Nanobody mutations against a Paenibacillus polymyxa type 1 glutamine amidotransferase

Target, type 1 glutamine amidotransferase from Paenibacillus polymyxa: MEEKAFVKIAIEMKKKVLGICLGAQMISEVLGGSVFPNREKEIGWHGFHRTQEYHAWLAKIPDKFTSFAWHGDTFTLPDGAQHLIYSEACENQAFAYGEHVLGLQFHLESTSDCIQQMLANWSHELWNAPFTQTTSLIREGIDHCEQSKMLLWGILDQIALAA

Starting nanobody, numbered sequentially along the chain: DVQLQESGGGLVQAGGSLRLSCAASGSLAKMFSVGWWRQAPGKEREFVARIIMGRLITLADSVKGRFTISIDSAENTLALQMNRLKPEDTAVYYCFARKNQDYWGQGTQVTVSS

Every structure and outcome here came from computational prediction, not from an assay.

Design 1. The change was F32M+R55D, and the predicted verdict was destabilizing for binding. In the starting nanobody, Phe32 of CDR1 lay against target Tyr86, Cys90 and Glu91, and Arg55 of CDR2 hydrogen-bonded to the backbone of target Arg50. After the mutations the binder shifted. Met32 touched target Leu77, His83, Glu91 and Asn92, while Asp55 rested on Tyr86 and hydrogen-bonded to it. Binder Ser33 and Leu56 picked up contacts with Glu91 and Tyr86, respectively. However, the salt bridges from binder Arg50 to target Glu88 and from binder Lys99 to target Glu91 broke, and binder Arg98 came off target Arg39. These losses probably outweighed the gains, though this design could not separate the two mutations.

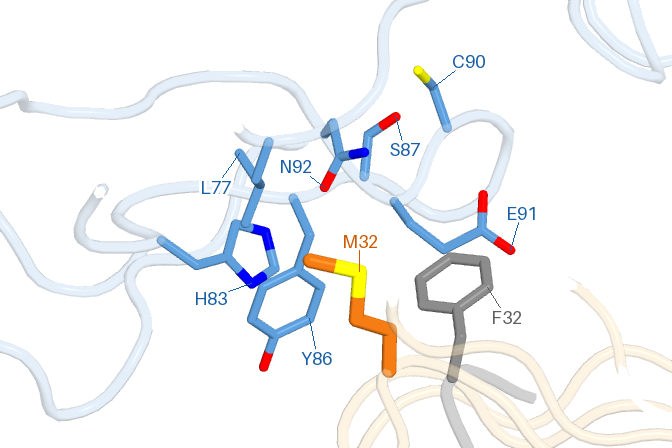
F32M in design 1, with the old side chain in gray, the new one in orange and target residues, including Tyr86, Cys90 and Glu91, in blue. Dashes in these pictures mark polar contacts in a single prediction; a bond that most other predictions lack is treated as absent in the text.

Design 2. According to the structural model, I52Y greatly decreased binding to the target. Binder Ile52, in CDR2, had sat against Tyr86 on a target strand and Glu88 in the loop that follows it. With tyrosine there, the nanobody could not be placed reliably, so there were no new contacts to interpret. A plausible reason is that the long, rigid ring did not fit a space occupied by a compact aliphatic side chain.

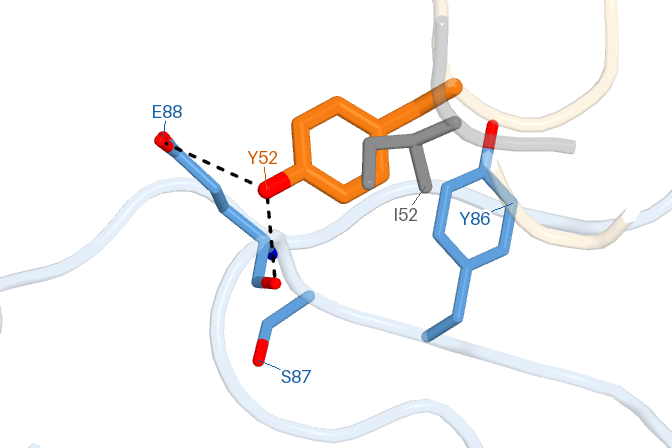
I52Y beside target Tyr86, Ser87 and Glu88.

Design 3. The F32M variant, set against the running best, was predicted to be a much weaker binder. The contacts of binder Phe32 with target Tyr86, Cys90 and Glu91 gave way to an uncertain binding mode. Methionine is also hydrophobic, but it is flexible and lacks the flat face that this patch appeared to need. F32M did worse alone than in design 1, which suggests that R55D had partly compensated for it there.

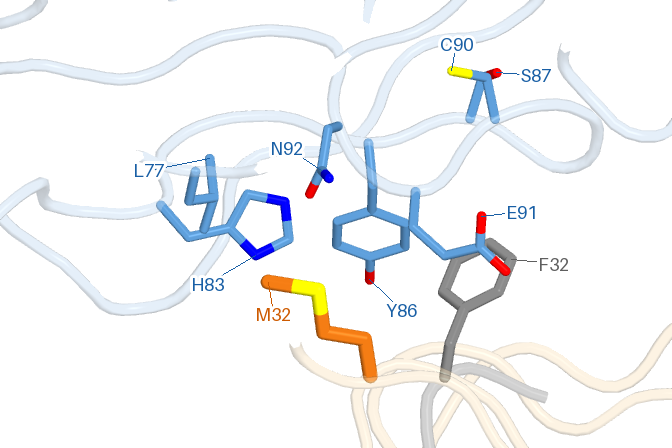
F32M in design 3, with target residues including Tyr86, Cys90 and Glu91.

Design 4. Against the target, the R55Y variant was predicted to perform far worse than the running best. Binder Arg55 had hydrogen-bonded to the backbone of target Arg50, which lies in a strand, and the tyrosine variant had no dependable position on the target. Arginine carries several hydrogen-bond donors at the end of a long, flexible chain, and a stiffer tyrosine may have been unable to reach the same backbone.

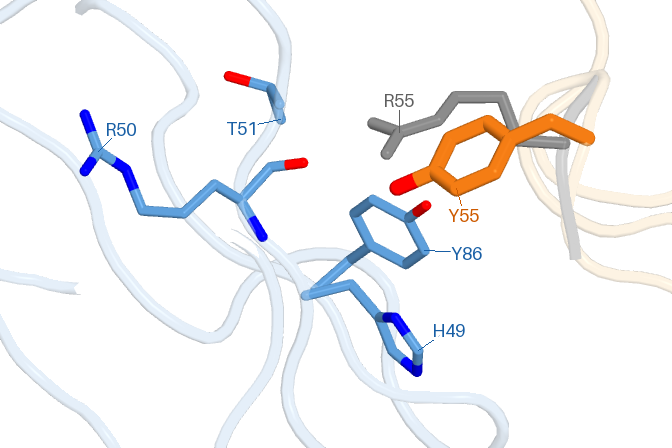
R55Y laid onto the earlier design's pose, near target His49, Arg50, Thr51 and Tyr86.

Design 5. The K99L+N100H variant was computed to be a far worse binder than the running best. Both positions are in CDR3, where Lys99 had formed a salt bridge with target Glu91 and Asn100 had only grazed target Arg39. The model found no convincing arrangement for the new complex. Leucine cannot pair with a carboxylate, so losing the salt bridge is a likely cause, but the histidine was not tested alone and may have contributed.

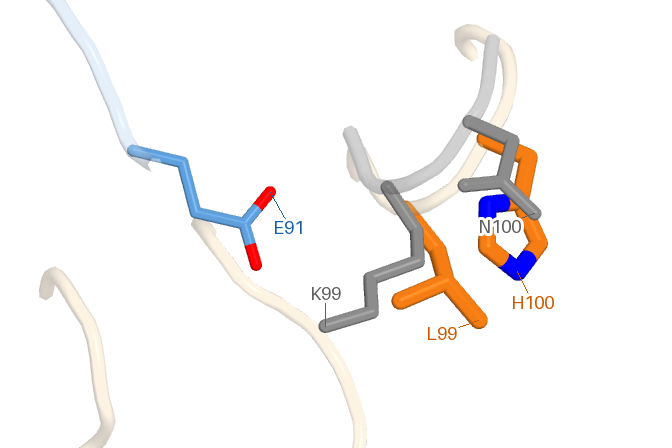
K99L+N100H, shown with target Glu91.

Design 6. The change was R50K, and the predicted verdict was neutral for binding. Binder Arg50, in CDR2, had formed a salt bridge with target Glu88. Lys50 kept that bridge and also lay against the glutamate's side chain. The position therefore seemed to need a positive charge within reach of Glu88, which either residue could supply. With no clear gain, the running best kept its arginine.

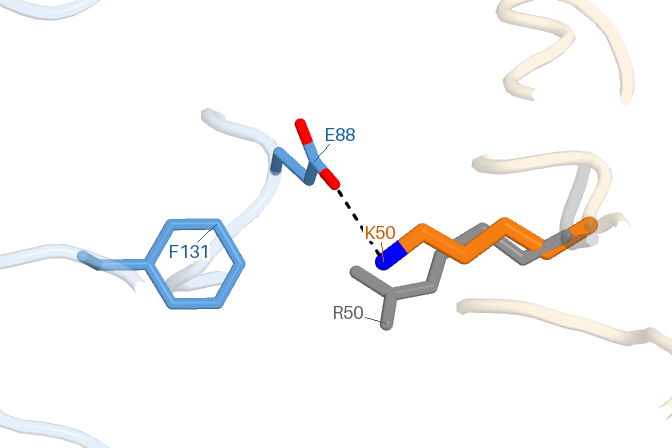
R50K with target Glu88 and Phe131.

Design 7. According to the structural model, T58V left binding to the target essentially unaffected. Binder Thr58, in CDR2, had both touched and hydrogen-bonded to target Glu88. Valine has nearly the same shape but no hydroxyl, and it made only marginal contact. The hydrogen bond apparently added little, perhaps because binder Arg50 already gave the carboxylate a charged partner. The mutation was not carried forward.

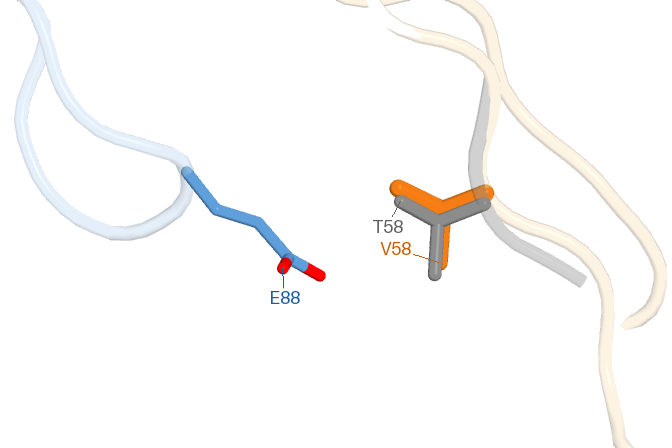
T58V next to target Glu88.

Design 8. The F32E variant, set against the running best, was a weaker binder in the prediction. Of the target residues that binder Phe32 had covered, Glu32 kept only Glu91, and the nanobody shifted. Binder Ser33 gained a hydrogen bond to Glu91, and binder Arg50 traded its salt bridge with target Glu88 for a hydrogen bond to that residue's backbone. The salt bridges from binder Lys99 to Glu91 and from binder Asp102 to target Arg39 were also lost. Replacing a hydrophobic ring with a negative charge beside an acidic loop probably disturbed the fit well beyond the mutated site.

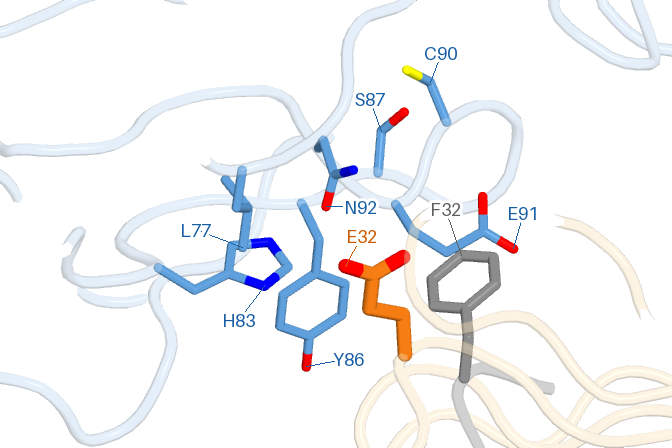
F32E among target residues including Tyr86, Cys90 and Glu91.

Design 9. Against the target, the I52V variant was predicted to perform better than the running best. Binder Val52, one methylene smaller than isoleucine, retained the contacts with target Tyr86 and Glu88. The gains appeared nearby: binder Phe32 reached target Ala89, and binder Arg50 and Leu56 settled against Glu88. The smaller side chain may have let the CDRs close more snugly around this target loop, which would also fit the result with tyrosine. This design became the running best, and I52V was carried forward.

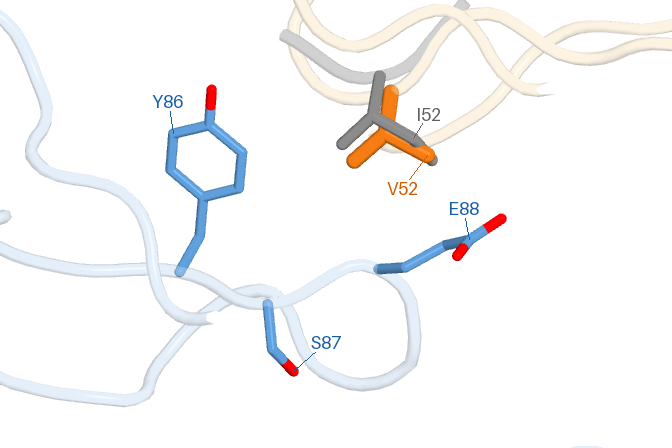
I52V beside target Tyr86, Ser87 and Glu88.

Design 10. The F32S+M53Y variant was modelled as a far worse binder than the running best. Binder Phe32 had been resting on target Ala89, Cys90 and Glu91, and Met53 of CDR2 on target His83, Tyr86 and Glu91. The variant bound in a different orientation, in which Ser32 had no consistent contact. Tyr53 lay against target Leu77 and His83 and hydrogen-bonded to Asn92 and the Leu77 backbone. Those new bonds evidently did not make up for the original fit. Loss of the Phe32 ring would be consistent with the earlier results, but neither mutation was tested alone.

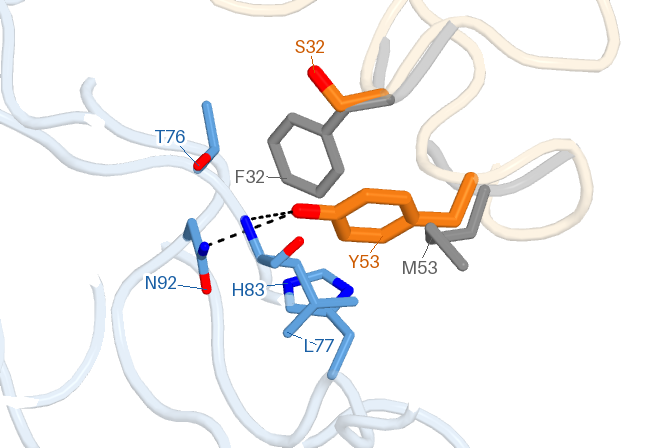
F32S+M53Y with the old binder laid onto the new pose, near target Thr76, Leu77, His83 and Asn92.

Design 11. The change was V52F, and the predicted verdict was strongly destabilizing for binding. Binder Val52 had fitted against target Tyr86 and Glu88, whereas the phenylalanine variant could not be positioned with any certainty. Since phenylalanine fared as poorly as tyrosine, the hydroxyl was unlikely to have been the problem in design 2. Ring bulk was the simpler explanation for both.

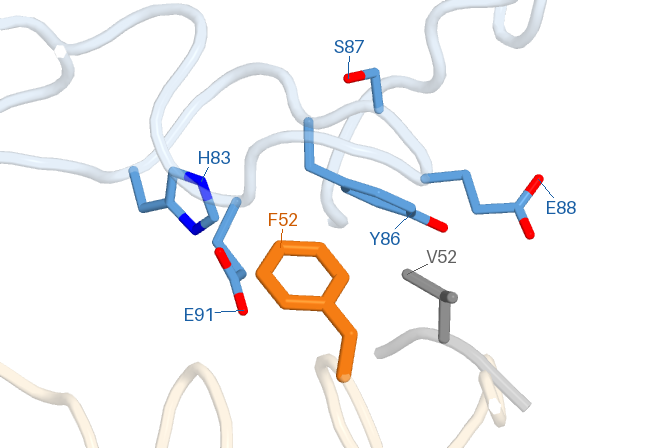
V52F with target residues including Tyr86, Ser87 and Glu88.

Design 12. According to the structural model, R98K decreased binding to the target. In the running best, Arg98 of CDR3 lay against target Arg39 despite their like charges, and formed a salt bridge with target Glu40. Lys98 lost the bridge and hardly reached Arg39. Arginine's flat guanidinium group can stack on another arginine, while lysine offers the same charge without that surface. Shape may thus have mattered more than charge here.

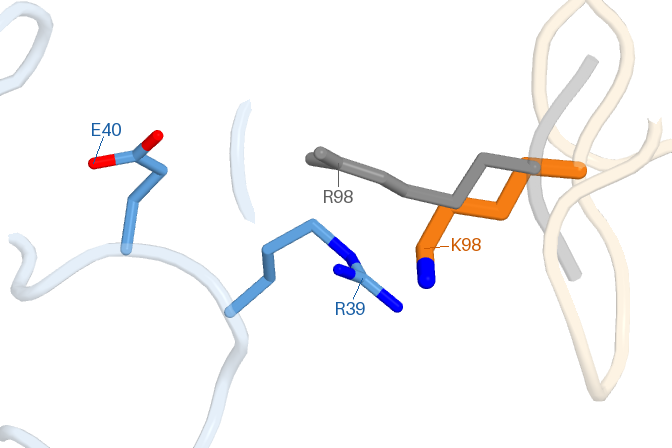
R98K near target Arg39 and Glu40.

Design 13. The R50Y variant, set against the running best, was expected to be a weaker binder. Binder Tyr50 still touched target Glu88, but a neutral hydrogen bond replaced the salt bridge. Binder Arg55 gained a hydrogen bond to target Tyr86, while binder Phe32 left Ala89, Thr58 no longer lay against Glu88, and Arg98 lost its bridge to Glu40. Together with the tolerated lysine, this suggested that Glu88 was best served by a flexible, positively charged partner.

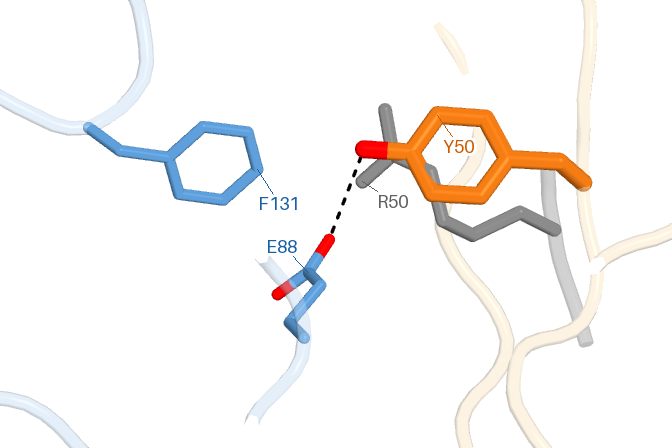
R50Y with target Glu88 and Phe131.

Design 14. Against the target, the D102Y variant performed far worse than the running best in the prediction. Binder Asp102, in CDR3, had formed a salt bridge with Arg39 on a target loop. With tyrosine in its place, no trustworthy complex emerged. The mutation removed the negative charge paired with Arg39 and added bulk, and either could have unsettled this side of the interface.

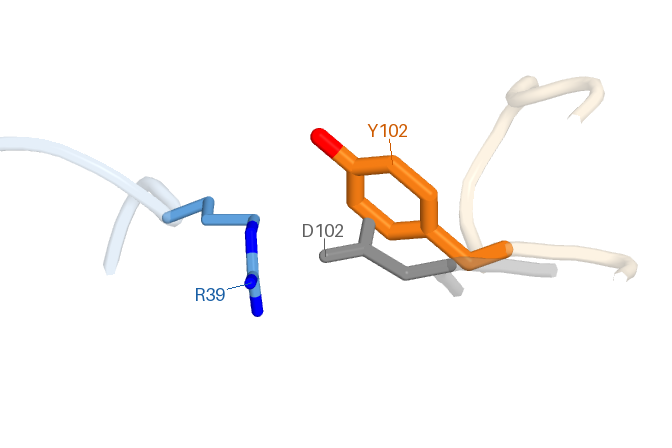
D102Y next to target Arg39.

Design 15. The M31L+N100R variant was predicted to be a better binder than the running best. Binder position 31, in CDR1, made no lasting target contact as either methionine or leucine. In CDR3, Asn100 had made a backbone hydrogen bond to target Arg39, whereas Arg100 lay against Phe36 on a target strand. Arginine suits an aromatic neighbor, since it can offer both packing surface and a cation–π interaction. That contact was the visible gain, but an indirect effect of Leu31 could not be excluded. Both mutations were carried forward in the new running best.

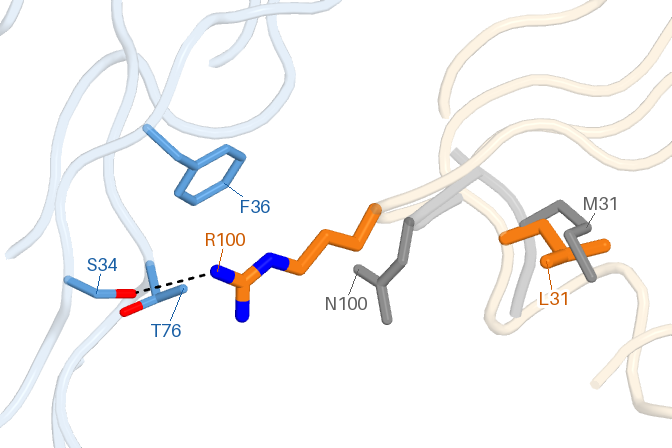
M31L+N100R, shown with target Ser34, Phe36 and Thr76.

Design 16. The change was R98Y, and the predicted verdict was stabilizing for binding. Binder Tyr98 stayed against target Arg39 and removed the pairing of like charges, at the cost of the salt bridge to target Glu40. Binder Phe96 also came into contact with Arg39. Arginine, lysine and tyrosine together suggested that position 98 needed a flat group against Arg39, preferably an uncharged one. The mutation was kept.

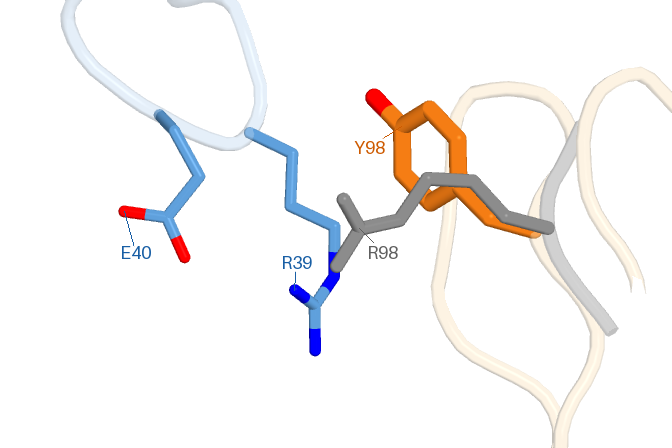
R98Y near target Arg39 and Glu40.

Design 16 was the best overall, carrying M31L+I52V+R98Y+N100R. It had a confidently modelled interface and was predicted to bind far better than the starting nanobody.

Final sequence: DVQLQESGGGLVQAGGSLRLSCAASGSLAKLFSVGWWRQAPGKEREFVARIVMGRLITLADSVKGRFTISIDSAENTLALQMNRLKPEDTAVYYCFAYKRQDYWGQGTQVTVSS

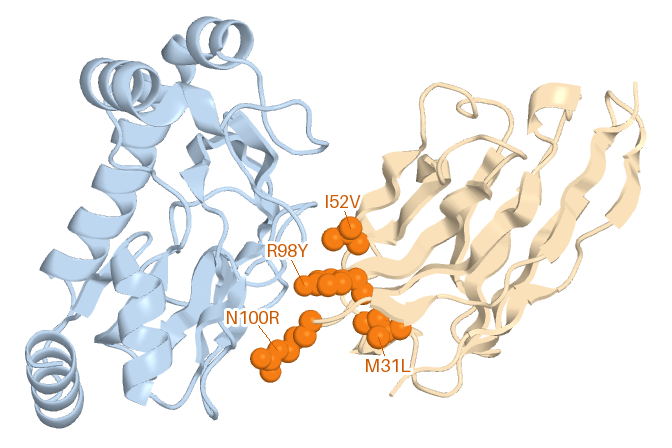
The whole final complex, with the target in pale blue, the binder in pale orange and the side chains that differ from the start as orange spheres.

The predictions favored a binder that gripped the target's acidic stretch from Tyr86 to Glu91. This called for phenylalanine at binder position 32 over Glu88 to Glu91, a small aliphatic residue at 52, ideally valine, and arginine or lysine at 50 to pair with Glu88. Lys99 paired with Glu91 and Met53 covered His83 and Tyr86, though neither was mutated alone. Binder Arg55 reached the backbone of target Arg50 and, in the final design, formed a salt bridge with target Asp63. The hydroxyl at binder position 58 appeared dispensable.

Around target Arg39, the predictions favored an aromatic residue at binder position 98, supported by Phe96, and an acidic one at 102. Arg100 against target Phe36 was favored in combination with Leu31. They disfavored methionine or glutamate at binder position 32, rings at 52, lysine at 98, and tyrosine in place of the charged residues at 50, 55 and 102.